A glycine near the end of a helix, with no side chain to cover its backbone, marks this site on a PadR family transcriptional regulator from Frondihabitans sp. PhB188. Beside it are a glutamate and a short loop, with other helices nearby. The binder was a 121-residue nanobody, numbered sequentially along its chain. All structures and binding outcomes here were computed, and none was tested by experiment.

Target sequence: MGGFGRGGDRSRRSRARPGNIRLVILALLGEAPSNGYALMKSIAERTDNAWQPSPGSMYPTLSQLVDNDLIHDTKSGGQQTFALTTEGATFEAAHTAEIDDAWNEARANTNPDGDEFLASALKLAGATKQFSFSATPEQRKAGRNKMDEARRALYSILAE

Starting nanobody: QVQLVESGGGLVQAGGSLRLSCAASGYTFSIVRIGWFRQAPGKEREGVAAMFTSDGSTLYADSVKGRFTISRDKGKNTVYLQMDSLKPEDTATYYCAALTKLSSTKYPHQWGQGTQVTVSS

Backbone model:
């Protein structure tokens, strides 16, 4: 519909998504302990790739769930994993319908605006791979400096 | 469908022990997590302890850690809650609950009818 083309439509969809991602994380951790990467993979698999959450949405949500005592960071040495708490299990039991709705909404929605950003990221990764096979030591130093600049710029944009 | 039947509740003095049992029957394949909730009068139902069926890992509420132990009798589909060092605050109706998997995105809970635990001071 034409109303969704206004500049604020992205932020409306973003606000709806954070509530849904919290619910499906709890559902997945209700099945077994897991880590952020495996959770993102599971959401994509179970929604037939209609929903592919990013690290930028996943990790802040995990942090919020830990702060609210719904999940526990196990603090294992080499890999951060999460497990449901009994408070999380209590929440899950009281919100089964909302969890079902979150999965259904994810399947009904396309995962829209990551495509252009993802395409640019994939082109950069390809260029970086090709560069690394051919670069001289001097070129590698210059390339590293450019990649460090890009990394810092992305963080600056997120901080705005 | 999964059916859950609790037993082992009763009246006990503070400091005493009880062992609750939950016998699961029916389509028990579907159970991904099984355990115990409790509800005291005037309070919300809360999780107490649970066990994941995939790897046997366990959860405990902070208020019961070190005092309660969940275990399973493999092959009999029976889960136990050993409750030691009982306190009056543990007085509640205890419900067995199983999280069941119907599909990759649908996991309903099945509930037992409850068994009363009363801890007198």
């Amino acid at each position: 519909m034409g109303g969704f083309g206004r500049g604020g439509d992205r932020s409306r969809r973003s606000r709806a998504r954070p509530g849904n991602i919290r619910l499906v994380i709890l559902a997945l951790l209700g099945e077994a302990p897991s880590n952020g990467y495996a959770l993102m993979k599971s959401i994509a698999e179970r929604t037939d790739n209609a929903w592919q959450p990013s690290p930028g949405s996943m990790y802040p949500t995990l942090s919020q769930l830990v702060d609210n005592d719904l999940i526990h960071d196990t603090k294992s040495g080499g890999q951060q994993t999460f497990a449901l708490t009994t408070e999380g299990a209590t929440f899950e039991a009281a919100h089964t319908a909302e969890i079902d709705d979150a999965w259904n909404e994810a399947r009904a929605n396309t995962n829209p605006d990551g495509d252009e950003f993802l395409a640019s990221a994939l082109k950069l990764a390809g260029a970086t791979k090709q560069f690394s096979f051919s670069a001289t030591p001097e070129q590698r130093k210059a390339g590293r400096n450019k990649m460090d600049e890009a990394r810092r710029a992305l963080y600056s944009i997120l901080a705005e | 469908q999964v059916q859950l039947v609790e037993s082992g509740g009763g009246l006990v003095q503070a400091g005493g022990s009880l062992r609750l049992s939950c016998a699961a029957s029916g389509y028990t394949f579907s159970i991904v997590r099984i355990g115990w909730f409790r509800q005291a009068p005037g309070k919300e139902r809360e999780g107490v302890a649970a066990m994941f069926t995939s790897d046997g890992s366990t959860l405990y509420a902070d208020s019961v850690k070190g005092r309660f132990t969940i275990s399973r009798d493999k092959g009999k589909n029976t889960v136990y809650l050993q409750m030691d060092s009982l306190k009056p605050e543990d007085t509640a109706t205890y419900y067995c609950a199983a999280l069941t998997k119907l599909s990759s995105t649908k996991y309903p809970h099945q509930w037992g009818q409850g068994t009363q635990v009363t801890v007198s001071s």

In the starting model, the binder's R33 and F52 lay over target G30, its framework rested on the helix bearing target T86 to A93, and CDR3 reached toward target E31 and R46. Each variant was made from the template, meaning the best design up to that point.

## Variant 1: R33Y

For the R33Y variant, predicted binding fell sharply. In CDR1, R33 had lain against target G30, hydrogen bonded to its backbone and formed a salt bridge with target E92. With tyrosine, the complex could not be modelled reliably. A neutral ring cannot replace that charge pairing, which suggested that the arginine was an anchor.

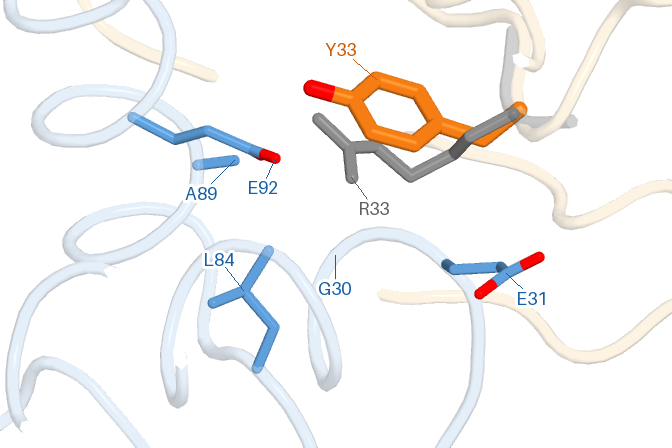
R33Y overlaid on the template's pose near target G30, E31 and E92, with the old side chain gray, the new one orange and target residues blue. Only one of the repeated predictions is pictured each time, with dashes for its possible hydrogen bonds; the text counts only contacts that most of the models share.

## Variant 2: S104D

Bearing S104D in CDR3, the binder was predicted to bind about as strongly as before. Serine and aspartate both touched target R46 and hydrogen bonded to it through their own backbone, which needs no particular side chain. The added negative charge found no salt bridge, and the starting design remained the template.

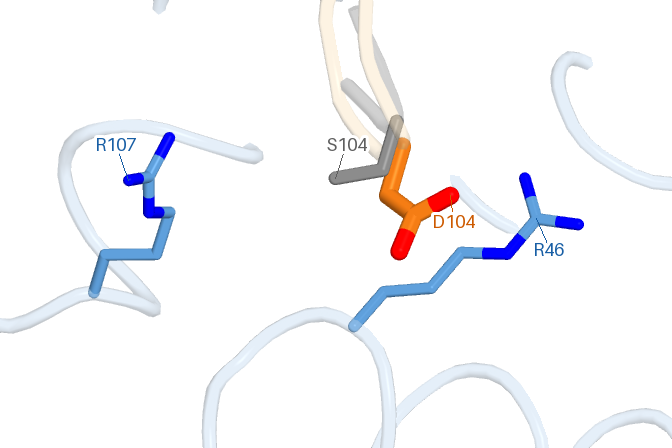
S104D beside target R46 and R107.

## Variant 3: L99K, T100Y, L102V, K106D

With L99K, T100Y, L102V and K106D, all in CDR3, the binder was expected to bind more avidly than the template. L99 had only grazed target G30 and E92. Lysine lay along target G30, E31 and E92, hydrogen bonded to the backbone of A27 and formed a salt bridge with E92.

Binder positions 100 and 102 made no lasting contact before or after. Position 106 gave up a salt bridge with target D100 and just brushed target K129. Elsewhere, the binder's Y107 settled against target R46, and its K101 was no longer close to that like charge. K99 looked the likeliest contributor, although the mutations were not separated. All four were carried forward.

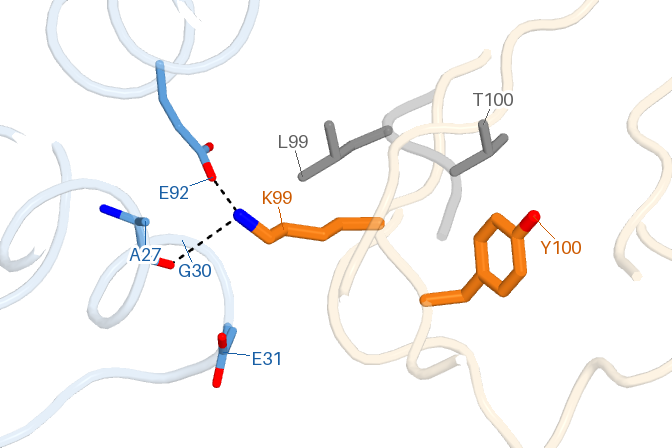
L99K and T100Y, shown with target A27, G30, E31 and E92.

## Variant 4: K99N

Carrying K99N, the binder was severely impaired in predicted binding. No dependable pose remained to compare with lysine's bonds to target A27 and E92. Asparagine is polar but short and uncharged, so polarity alone seemed insufficient here. K99 stayed.

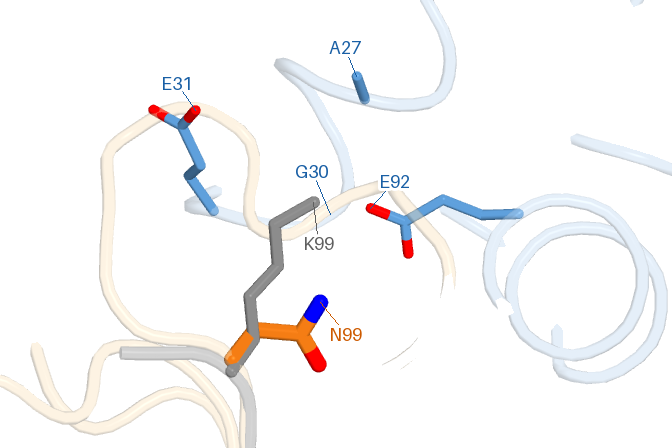
K99N superimposed on the template's pose, with target A27, G30, E31 and E92.

## Variant 5: H109F

H109F, in CDR3, was computed to be favorable for binding. Histidine had touched only target E92 in this template, whereas phenylalanine spread across E92, A93 and T96, although the binder's K99 slipped off target G30. A nonpolar ring probably suited the methyl groups and aliphatic carbons on this helix face. This variant became the template.

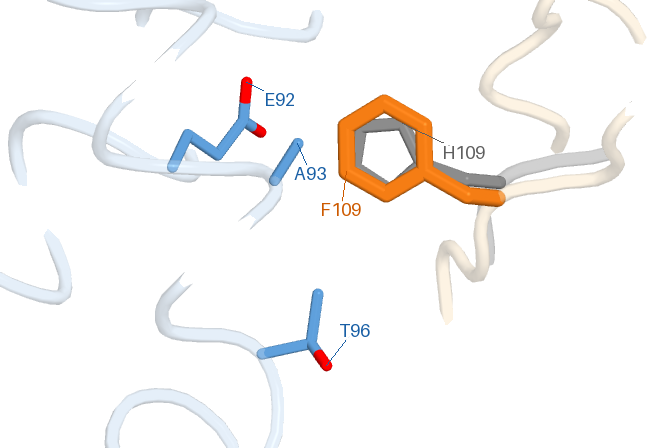
H109F against target E92, A93 and T96.

## Variant 6: D55Y, S57H, S104D

Together, D55Y, S57H and S104D were predicted to be strongly destabilizing for binding. In CDR2, D55 and S57 had scarcely reached target P33. Now Y55 pressed on target A32 and H57 on P33, while the binder's F52 lost its own contact with that proline. D104 kept the backbone bond to target R46.

Since S104D had been neutral earlier, suspicion fell on the two rings, which may have crowded the target loop. The template was unchanged.

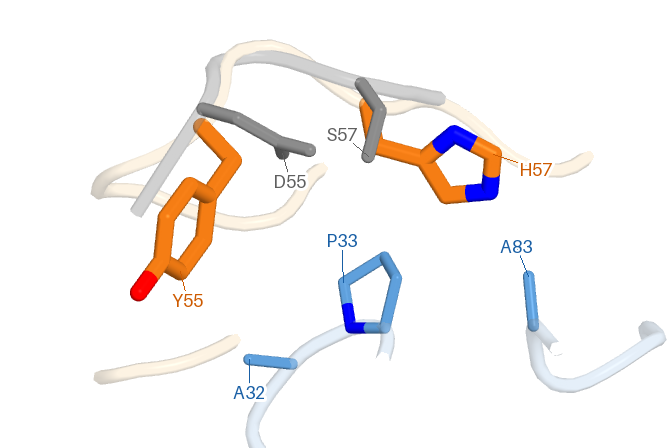
D55Y and S57H near target A32, P33 and A83.

## Variant 7: S57R

For the S57R variant, modelled binding strength dropped steeply. Arginine lay against target P33, which serine had only skimmed, and the binder's F52 again lost that contact. One large side chain here was thus enough to do harm, possibly by disturbing how CDR2 sat on the loop. Serine was retained.

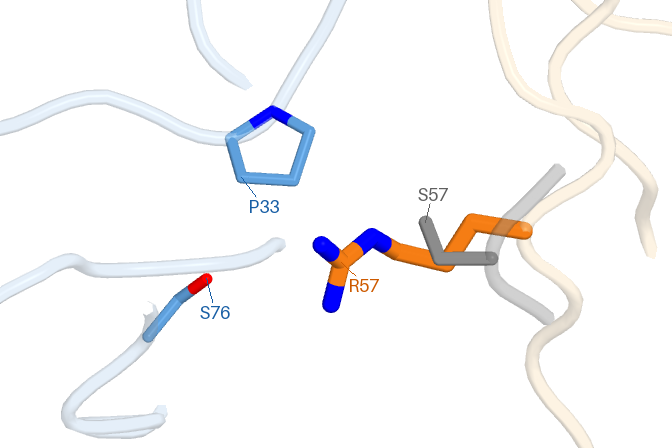
S57R with target P33 and S76.

## Variant 8: S104N

Bearing S104N, the binder was expected to hold the target with essentially unchanged strength. Asparagine made the same backbone hydrogen bond to target R46 as serine, again suggesting that the side chain mattered little. The template kept S104.

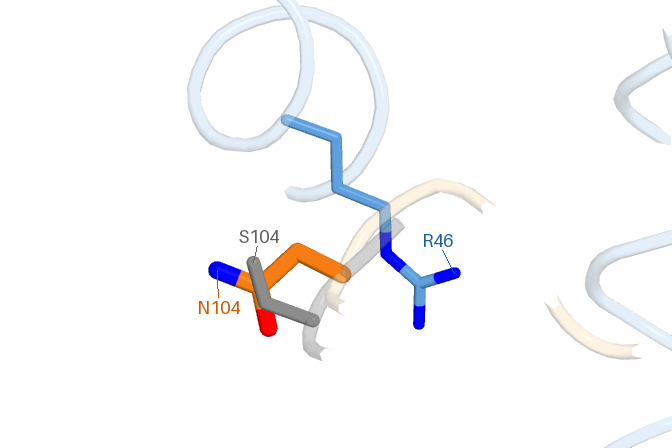
S104N next to target R46.

## Variant 9: F52H, K99L, S104R

The binder with F52H, K99L and S104R was predicted to bind far less avidly than the template. It yielded no trustworthy pose, so the new contacts were unknown. The mutations replaced the nonpolar ring covering target G30 to P33, removed the lysine that engaged target A27 and E92, and put a positive charge at a position beside target R46. Any could have contributed, and none was kept.

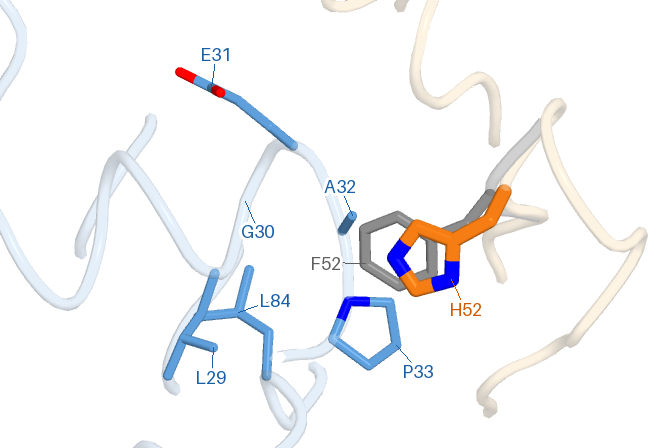
F52H placed on the template's pose, with target L29 to P33 and L84.

## Variant 10: K99L, S104L, D106K, F109H

Carrying K99L, S104L, D106K and F109H, the binder was impaired in computed binding. L99 touched target G30 but could not make lysine's bonds to A27 and E92, and H109 no longer reached target T96. Position 106 traded the salt bridge it had by then formed with target K129 for one with target D100, while L104 kept the backbone bond to target R46. The losses at 99 and 109 seemed the likeliest explanation, and the template stood.

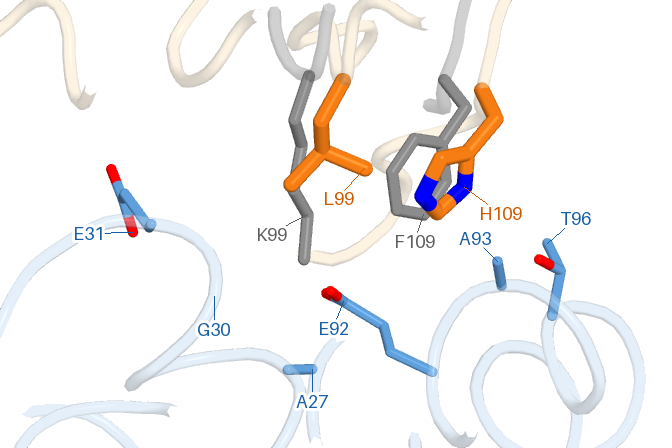
F109H and K99L among target A27, G30, E31, E92, A93 and T96.

## Variant 11: S57A, L59Y, Y107Q

The combination of S57A, L59Y and Y107Q was highly unfavorable for predicted binding. The binder's Y107 had lain against target E31 and R46 and hydrogen bonded to the latter, whereas glutamine made no persistent contact. In CDR2, position 59 moved from target L84 and T86 to T86 and A89, and A57 lost touch with target P33.

The whole binder shifted, breaking K99's bond to the target A27 backbone and bringing its K101 near the like charge of target R46. Either losing the CDR3 ring or enlarging position 59 could have caused this. The variant was set aside.

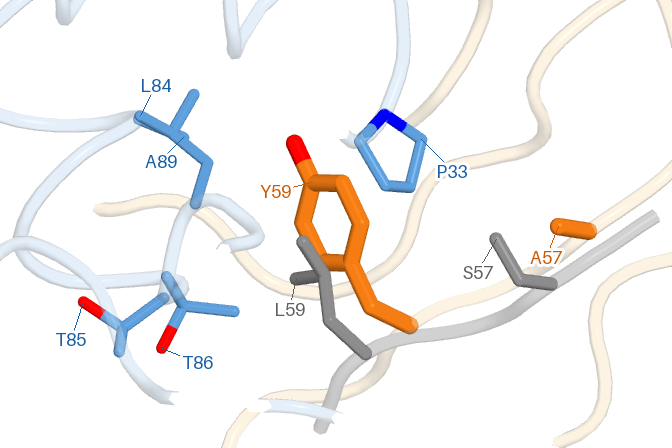
L59Y and S57A with target P33, L84, T85, T86 and A89.

## Variant 12: S57I

S57I was modelled as destabilizing for binding, though less so than S57R. Isoleucine rested on target P33, where serine had made only glancing contact, and nothing else was visibly lost. The contacts did not explain the decline, but it fitted the idea that this position had little room. S57 stayed.

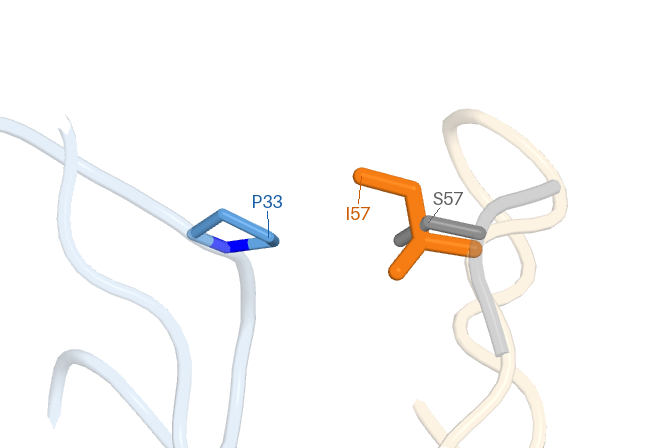
S57I beside target P33.

## Variant 13: R33S, K99Y, S104Y

For the variant with R33S, K99Y and S104Y, predicted binding weakened greatly. No credible pose emerged. Position 104 had tolerated other residues, but R33 and K99 had each proved sensitive alone. Removing both partners of target E92, along with their bonds to the G30 and A27 backbone, was the probable cause. The template was retained.

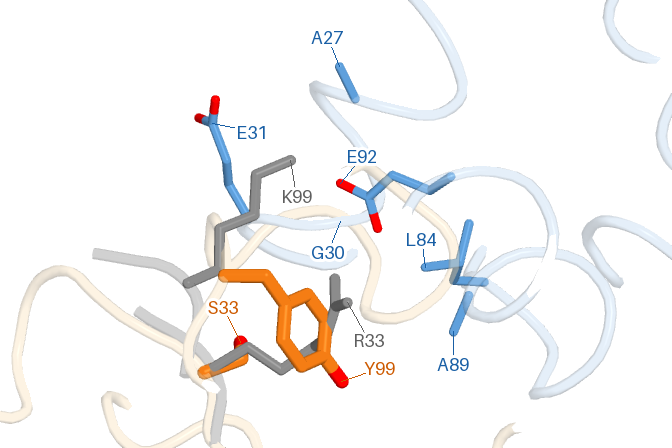
R33S and K99Y overlaid on the template's pose, around target A27, G30, E31 and E92.

## Variant 14: K99L, D106K, F109H

Bearing K99L, D106K and F109H, the binder was predicted to bind less strongly. As in variant 10, L99 lacked the bonds to target A27 and E92, H109 fell short of target T96, and K106 paired with target D100 instead of K129. These three returns to the starting residues were therefore enough to cause a decline without S104L, although their individual shares remained unresolved. They were not adopted.

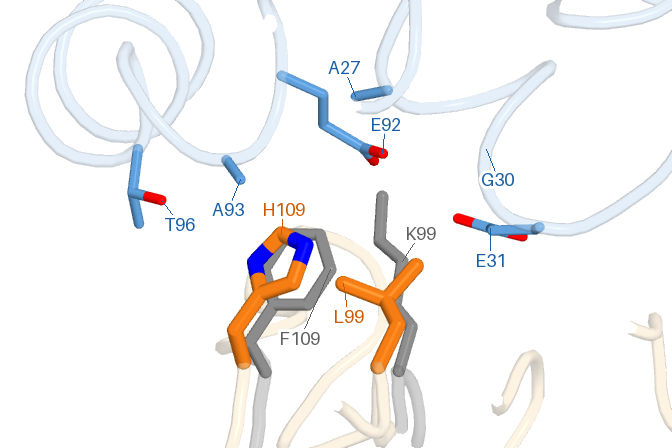
F109H and K99L with target A27, G30, E31, E92, A93 and T96.

## Variant 15: V32A, F52Y, P108S

The binder with V32A, F52Y and P108S was expected to bind more avidly than the template. F52 had covered target G30 to P33 without hydrogen bonding. Tyrosine stayed on E31 to P33, reached target A83, and hydrogen bonded to the backbone of target L29 and L84.

In CDR1, the binder's A32 touched target E31 as valine had, and position 108 in CDR3 made no stable contact either way. The backbone bond to target R46 passed from the binder's S104 to T105. The tyrosine hydroxyl was the most plausible source of the gain, though it was not tested alone. All three mutations were kept.

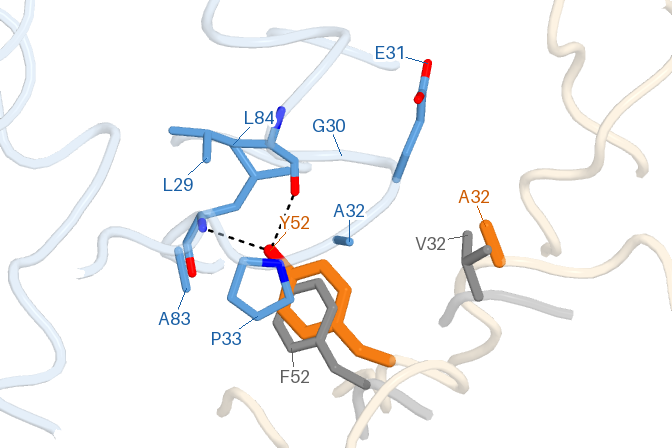
F52Y and V32A with target L29 to P33, A83 and L84.

## The final design

Variant 15 was the best overall, with a confidently modelled interface and much better predicted binding than the start. It carried V32A, F52Y, L99K, T100Y, L102V, K106D, P108S and H109F.

Final nanobody: QVQLVESGGGLVQAGGSLRLSCAASGYTFSIARIGWFRQAPGKEREGVAAMYTSDGSTLYADSVKGRFTISRDKGKNTVYLQMDSLKPEDTATYYCAAKYKVSSTDYSFQWGQGTQVTVSS

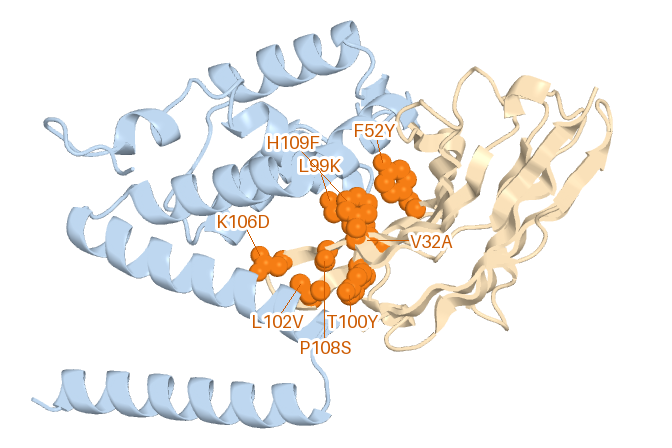
The final complex, with the target pale blue, the binder pale orange and side chains that differ from the start as orange spheres.

The predictions favored long, positive side chains at binder positions 33 and 99, pairing with target E92 while hydrogen bonding to the backbone of G30 and A27. They also favored phenylalanine at 109 against target E92, A93 and T96, next to the framework's contacts with that helix. On evidence from combined mutations only, they favored tyrosine at 52 to reach the backbone of target L29 and L84, and keeping the binder's Y107 against target E31 and R46.

Binder position 104 accepted serine, aspartate or asparagine with little predicted difference. The changes to avoid were removing either positive anchor and putting bulk at position 57, where added contact with target P33 consistently came with weaker predicted binding.